The target was a DUF1541 domain-containing protein from Micrococcales.

Target sequence: MGSKVVLSADHMPGMKGAEATVVGAFDTTTYAVDYTPTNGGAPVEDHKWVVQQELVGVGDTPLKKGDRATMSAEHMPGMKGAEATVVEVTAQPVYMVDVDADGMMMKNHKWVVEDEMSPAS

Starting binder sequence: SVMKEIKKYLSPSQIKELKRVAREGSDAEFMEFLMKNLKKAKQSGIPGASEFLEKIKRRMAKAQ

Computed backbone of the complex, before any changes:
Amino acid sequence: MGSKVVLSADHMPGMKGAEATVVGAFDTTTYAVDYTPTNGGAPVEDHKWVVQQELVGVGDTPLKKGDRATMSAEHMPGMKGAEATVVEVTAQPVYMVDVDADGMMMKNHKWVVEDEMSPAS
Amino acid sequence: SVMKEIKKYLSPSQIKELKRVAREGSDAEFMEFLMKNLKKAKQSGIPGASEFLEKIKRRMAKAQ
Repeated sequence: MGSKVVLSADHMPGMKGAEATVVGAFDTTTYAVDYTPTNGGAPVEDHKWVVQQELVGVGDTPLKKGDRATMSAEHMPGMKGAEATVVEVTAQPVYMVDVDADGMMMKNHKWVVEDEMSPAS
Repeated sequence: SVMKEIKKYLSPSQIKELKRVAREGSDAEFMEFLMKNLKKAKQSGIPGASEFLEKIKRRMAKAQ
């Protein structure tokens, strides 16, 4: 907790190469998903990452590639309430990070995984 | 830098609010605020605004 990392993920503007601080972590099943935003936005492909706890009505049972579930996740505009189609399933730790994007502090960003982070050197 | 790019299109007051939303709001609220103001910049004819807005939209449509 409080570890400083450099992000290789580019989920948000300015995130790739930014220094971040880990502020939360837990083990879960993670998903890459396809969905159509509820706000009329363009279909989203291969969104990484949605966690088990952000799928409505699935409990603790992991989904498989091709399964569909409604998301309670709200990482992006129009995501909450959209139906996700699972394209990748990985049991792995997820991390919440505070990102310093060129002096703009993006707090409590959800979610990054281990291969999207390197130690700050 | 991303902040230097964003500053081309947003006013100082819009930048102040964007930083507040980054710190205090959700990622979705941040992206909505950013895109809303990039659309305004595009409508005002600020060079590069359309390209930057489309880059942001593509990032949202594909997790890269």

All structures and effects on binding described here were computed by a prediction model, not measured in a laboratory.

## Trial 1: E32A and A63Y

E32A with A63Y left predicted binding about the same as in the starting design. In binder helix 3, alanine gave up most of the glutamate's contact with target P77. In the binder's C-terminal tail, tyrosine exchanged target D46 for H11, H47 and K48, with no evident net benefit.

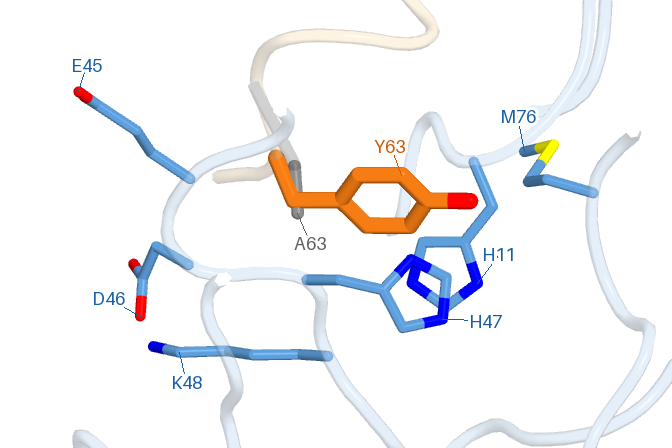
A63Y beside target H11, D46, H47 and K48, with the old side chain gray, the new one orange and target residues blue. The close-ups each come from a single predicted structure, whose polar contacts are dashed; the description keeps to bonds found in a majority of the models.

## Trial 2: A61W

A61W was predicted to be a wash. The tail alanine had formed a backbone hydrogen bond with target E45. Tryptophan instead lay against target H11 and M12 and hydrogen-bonded to the H11 backbone. Binder M60 lost target P77, so gains and losses may have cancelled.

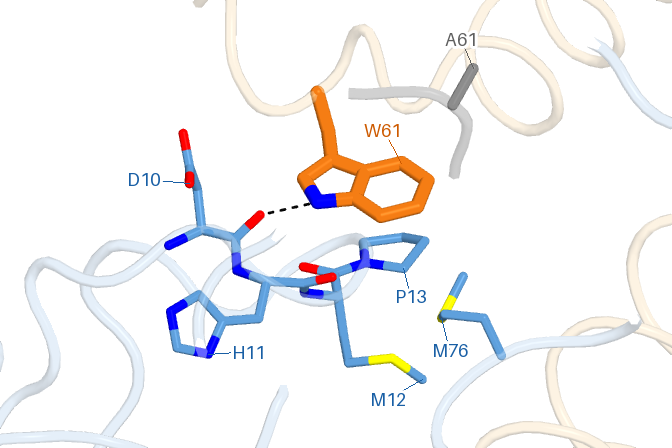
A61W near target H11 and M12, with the old binder laid onto the new pose.

## Trial 3: I6R and A28D

The reading on I6R with A28D was a probable loss of affinity. The complex could not be modelled reliably. Binder I6, in helix 1, had lacked steady target contacts, whereas A28, in helix 3, had rested against target M76 and P77. Aspartate may have been repelled by nearby target E74, but neither mutation was tested alone.

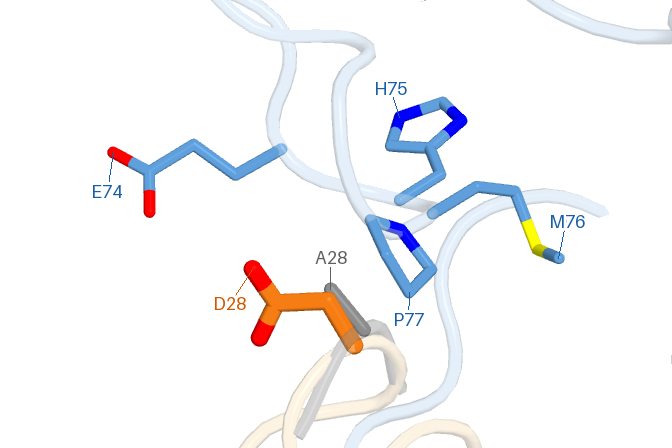
A28D beside target E74, H75, M76 and P77.

## Trial 4: V2I, R23K and R59K

V2I, R23K and R59K together brought no real change in predicted binding. Binder I2 kept target P13 and G14 and added A101, while K23 reproduced the arginine's contacts. In the tail, K59 retained the salt bridge to target D10 but lost the hydrogen bond to its backbone and the contact with M12. These conservative substitutions preserved each position's chemistry.

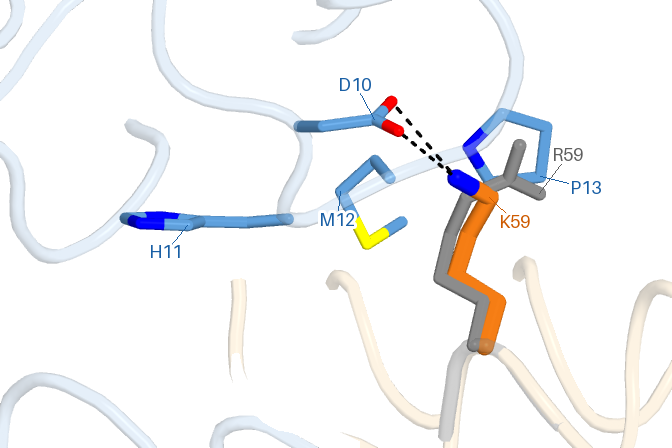
R59K beside target D10, H11, M12 and P13.

## Trial 5: A61Q

A61Q was likely neutral for binding. Glutamine kept the alanine's bond to target E45, as a backbone interaction allows, but its side chain found no partner. Binder M31 lost contact with target M76.

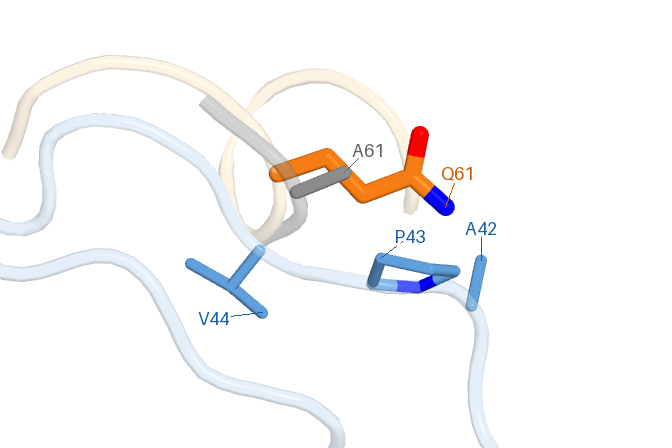
A61Q near target A42, P43 and V44.

## Trial 6: A28S

For A28S, the model suggested no real difference in affinity. Serine, like alanine, touched target M76 and P77 and formed a backbone hydrogen bond with H75. A small hydroxyl group was apparently tolerated without adding anything.

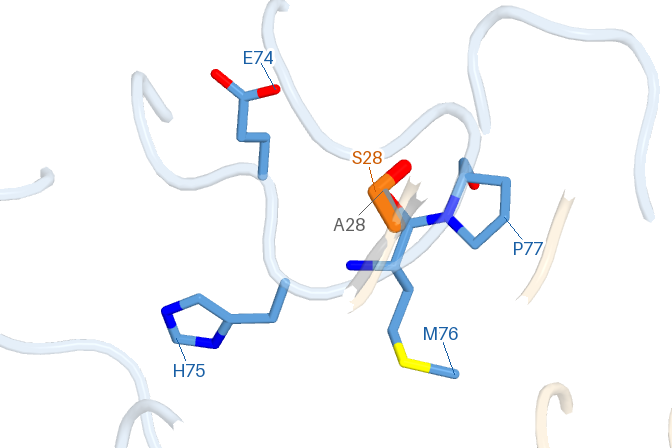
A28S beside target H75, M76 and P77.

## Trial 7: A61V and Q64G

A61V with Q64G left computed binding essentially unchanged. Valine kept the backbone bond to target E45 and added contact with A42, P43 and V44. Glycine gave up the terminal glutamine's faint contact with target D10 and H11. Extra contact from the tail was not enough for a gain.

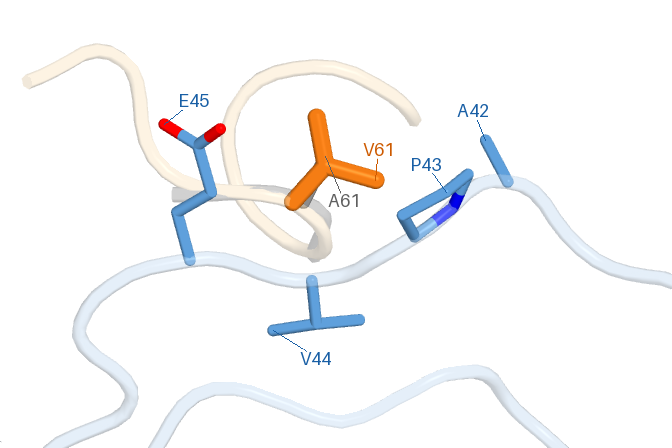
A61V beside target A42, P43, V44 and E45.

## Trial 8: R23K, M31D and R59L

The combination of R23K, M31D and R59L was predicted to be a setback. No dependable binding arrangement emerged. Binder M31, in helix 3, had touched target M12, P13, M76 and P77, a nonpolar patch where burying aspartate would be costly. Leucine also removed the charge that had paired with target D10. Either could have been responsible, while R23K had been tolerated in trial 4.

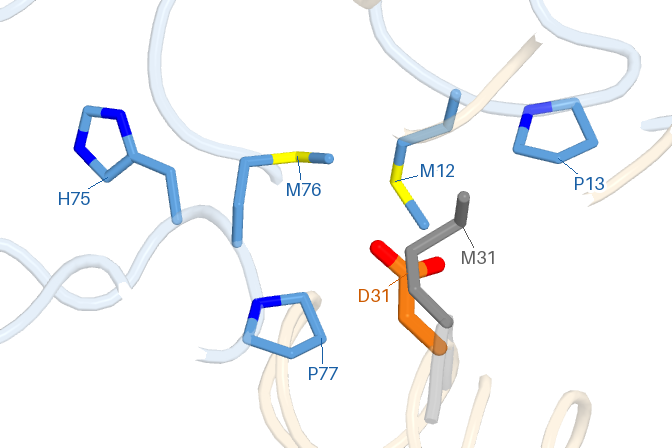
M31D among target M12, P13, M76 and P77.

## Trial 9: M3I and A28K

M3I with A28K read as a probable gain in affinity, and both were carried forward. In helix 1, isoleucine lost the backbone hydrogen bond to target D102 but added A101 to the contacts with D102 and M104. Lysine kept the alanine's contacts and placed a positive charge near target E74. Binder V2 lost target G14, and binder R23 lost target K107. Either mutation could have supplied the benefit.

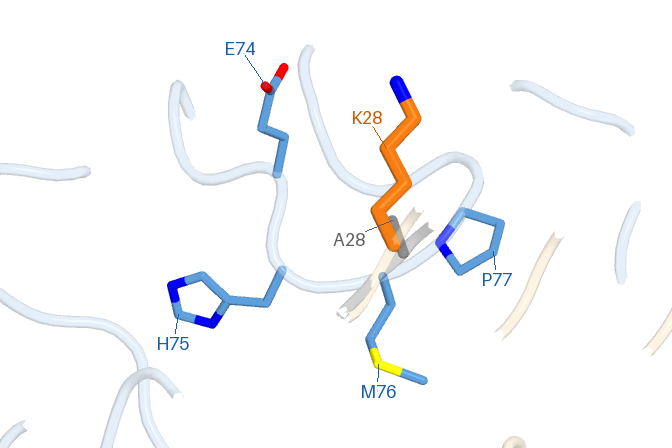
A28K beside target E74, H75, M76 and P77.

## Trial 10: V2R and K62W

V2R with K62W was a large predicted regression from the best design so far. The binder could no longer be placed with confidence. Its V2 had rested on target P13, a surface probably ill suited to arginine's charge, while K62 in the tail had only grazed target E45. The two effects could not be separated.

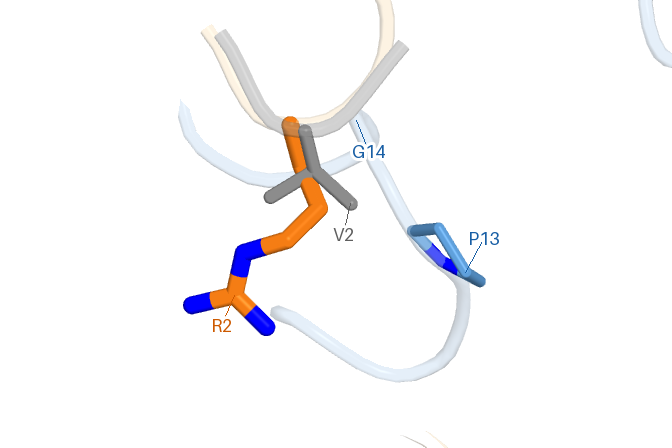
V2R beside target P13 and G14.

## Trial 11: I3Y

I3Y was likely a setback for binding. Tyrosine kept target D102 and M104 but lost A101. Binder V2 regained target G14, while binder M60 lost target P77. The site appeared to suit a compact aliphatic side chain better than a large polar ring.

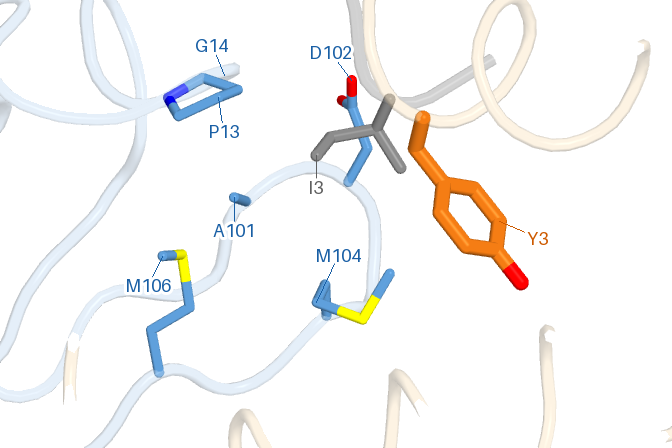
I3Y beside target A101, D102 and M104.

## Trial 12: V2I, L34I and R59L

For V2I, L34I and R59L together, the model indicated a large loss of affinity. Binder I2 still touched target P13, but I34 in helix 3 lost the leucine's faint contact there. Binder L59 lost both the salt bridge to target D10 and the hydrogen bond to the M12 backbone. Binder I3 also slipped off target A101 and M104. Losing the arginine was a plausible cause, though unproven.

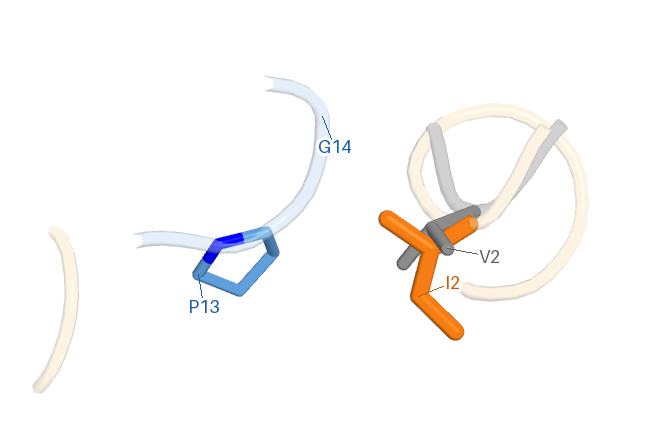
V2I beside target P13 and G14.

## Trial 13: K62N

K62N produced no appreciable predicted change from the best design so far. Both lysine and asparagine merely brushed target E45, suggesting that this tail charge had contributed little.

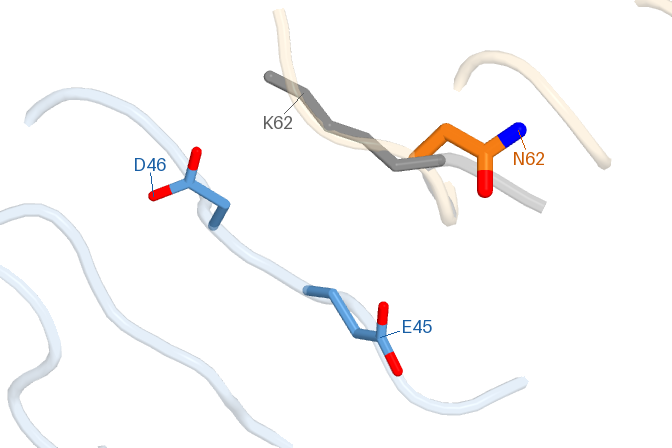
K62N near target E45 and D46.

## Trial 14: L18F

L18F was predicted to be a step backward. In binder helix 2, phenylalanine touched target M104 just as leucine had. However, binder A22, F30 and M60 lost target M106, M104 and P77, respectively. The larger ring may have crowded an already filled site.

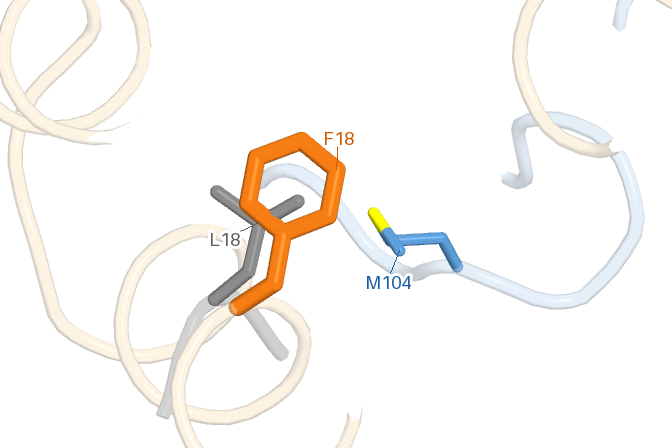
L18F beside target M104.

## Trial 15: V2P

The reading on V2P was a probable gain in affinity, and it was kept. Valine had touched only target P13, whereas proline also reached G14. Binder I6 and R59 gained contact with P13 too. Proline is well tolerated at the start of a helix, and its rigid ring may have seated helix 1 against this target loop.

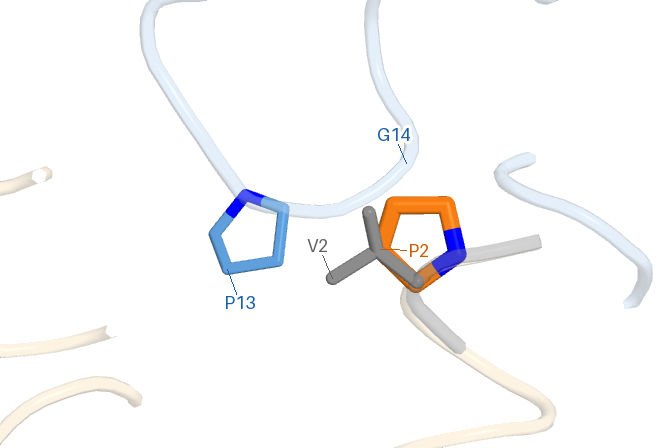
V2P beside target P13 and G14.

## Trial 16: E32I, M60Q and K62N

E32I, M60Q and K62N together weakened predicted binding relative to the best design so far. Binder I32 kept target P77, and N62 stayed marginal. In the tail, Q60 held target M76 but lost P77, perhaps because an amide suited that nonpolar surface less than methionine did. Binder K4 gained target D102, while binder I6 lost target P13. No single cause was established.

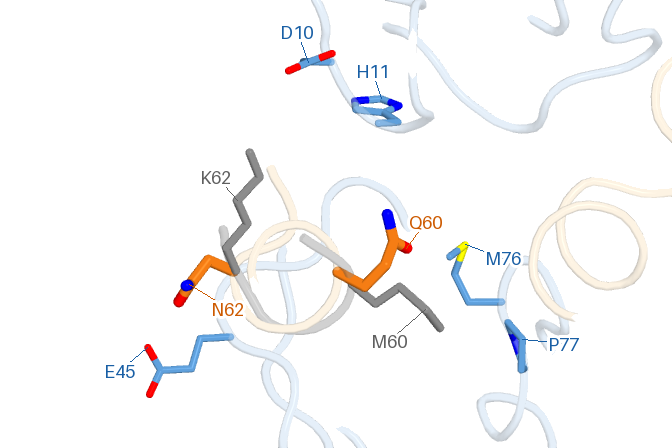
M60Q and K62N near target E45, M76 and P77.

## Trial 17: G25K, A61W and K62N

G25K, A61W and K62N were likely an improvement in binding, and all were carried forward. Binder K25, in the loop before helix 3, made no steady target contact, and N62 only skimmed target D10 and K16. Binder W61 traded the backbone bond with target E45 for a hydrogen bond to the D10 backbone and contact with H11, M12 and P13. Binder R59 left target D10, M12 and P13 for V44 and a hydrogen bond to Y35.

A61W and K62N had each been neutral in earlier designs, so the gain may have come from G25K, the combination or the changed background.

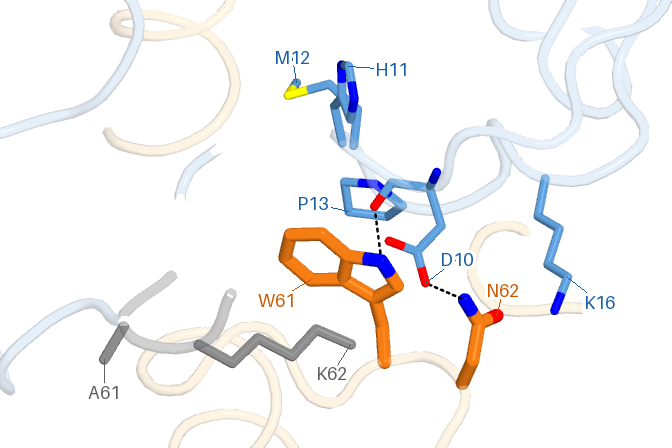
A61W and K62N near target D10, H11, M12, P13 and K16, with the old binder laid onto the new pose.

## Trial 18: R23Q, K28V and I56Q

For R23Q, K28V and I56Q, the model pointed to a large loss of affinity. Binder K28 had by now formed a salt bridge with target E74. Valine lost this and the backbone bond to target H75. Binder Q23 kept its backbone bond to target M105, and Q56 in helix 4 grazed target P13 as isoleucine had. The binder shifted, and its R59 returned from target Y35 to D10. Losing the lysine plausibly contributed, but was not tested alone.

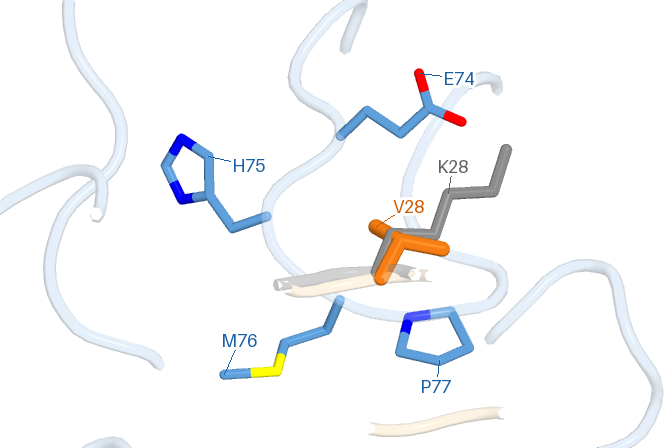
K28V beside target E74, H75, M76 and P77.

## Trial 19: S1R

S1R was a predicted regression from the best design so far. The N-terminal serine had hydrogen-bonded to target D102, whereas arginine made no lasting contact despite its complementary charge. A short, well-placed donor apparently served better than a long, flexible one.

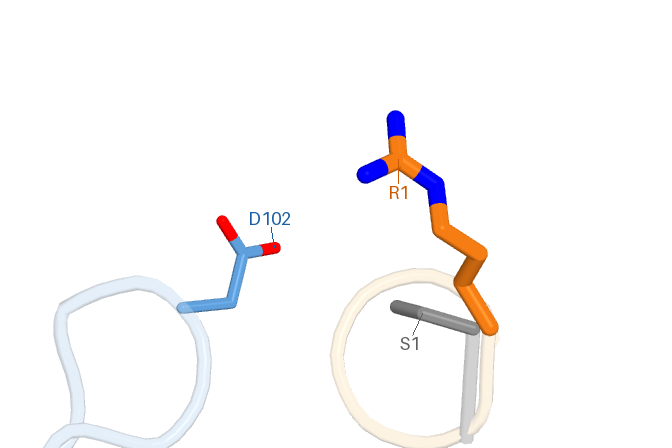
S1R near target D102.

## The final design

The best design came from trial 17 and carried V2P, M3I, G25K, A28K, A61W and K62N. It was predicted to bind far better than the starting design, with a confidently modelled interface.

Final binder sequence: SPIKEIKKYLSPSQIKELKRVAREKSDKEFMEFLMKNLKKAKQSGIPGASEFLEKIKRRMWNAQ

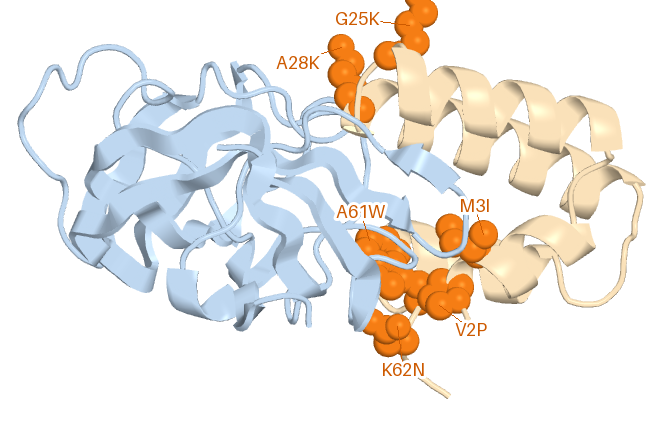
The final complex, with the target pale blue, the binder pale orange and side chains differing from the start as orange spheres.

The predictions favored nonpolar coverage of the target's methionines and prolines. Binder P2 covered target P13 and G14, and binder I3, L18 and A22 surrounded target M104. Binder F30 and M31 shared target M12 and P13, extending to M104 and M106 on one side and M76 and P77 on the other, while binder W61 covered target H11 through P13.

Around this core, the favored design placed polar partners: binder S1 for target D102, D27 for H109, K28 for E74, and R59 for Y35 and H47. Binder A22, R23 and K28 added backbone hydrogen bonds.

Single mutations argued against aromatic rings at binder positions 3 and 18 and arginine at position 1. Combined mutations suggested, less firmly, avoiding charge at 2 and 31, aspartate or valine at 28, leucine at 59 and glutamine at 60.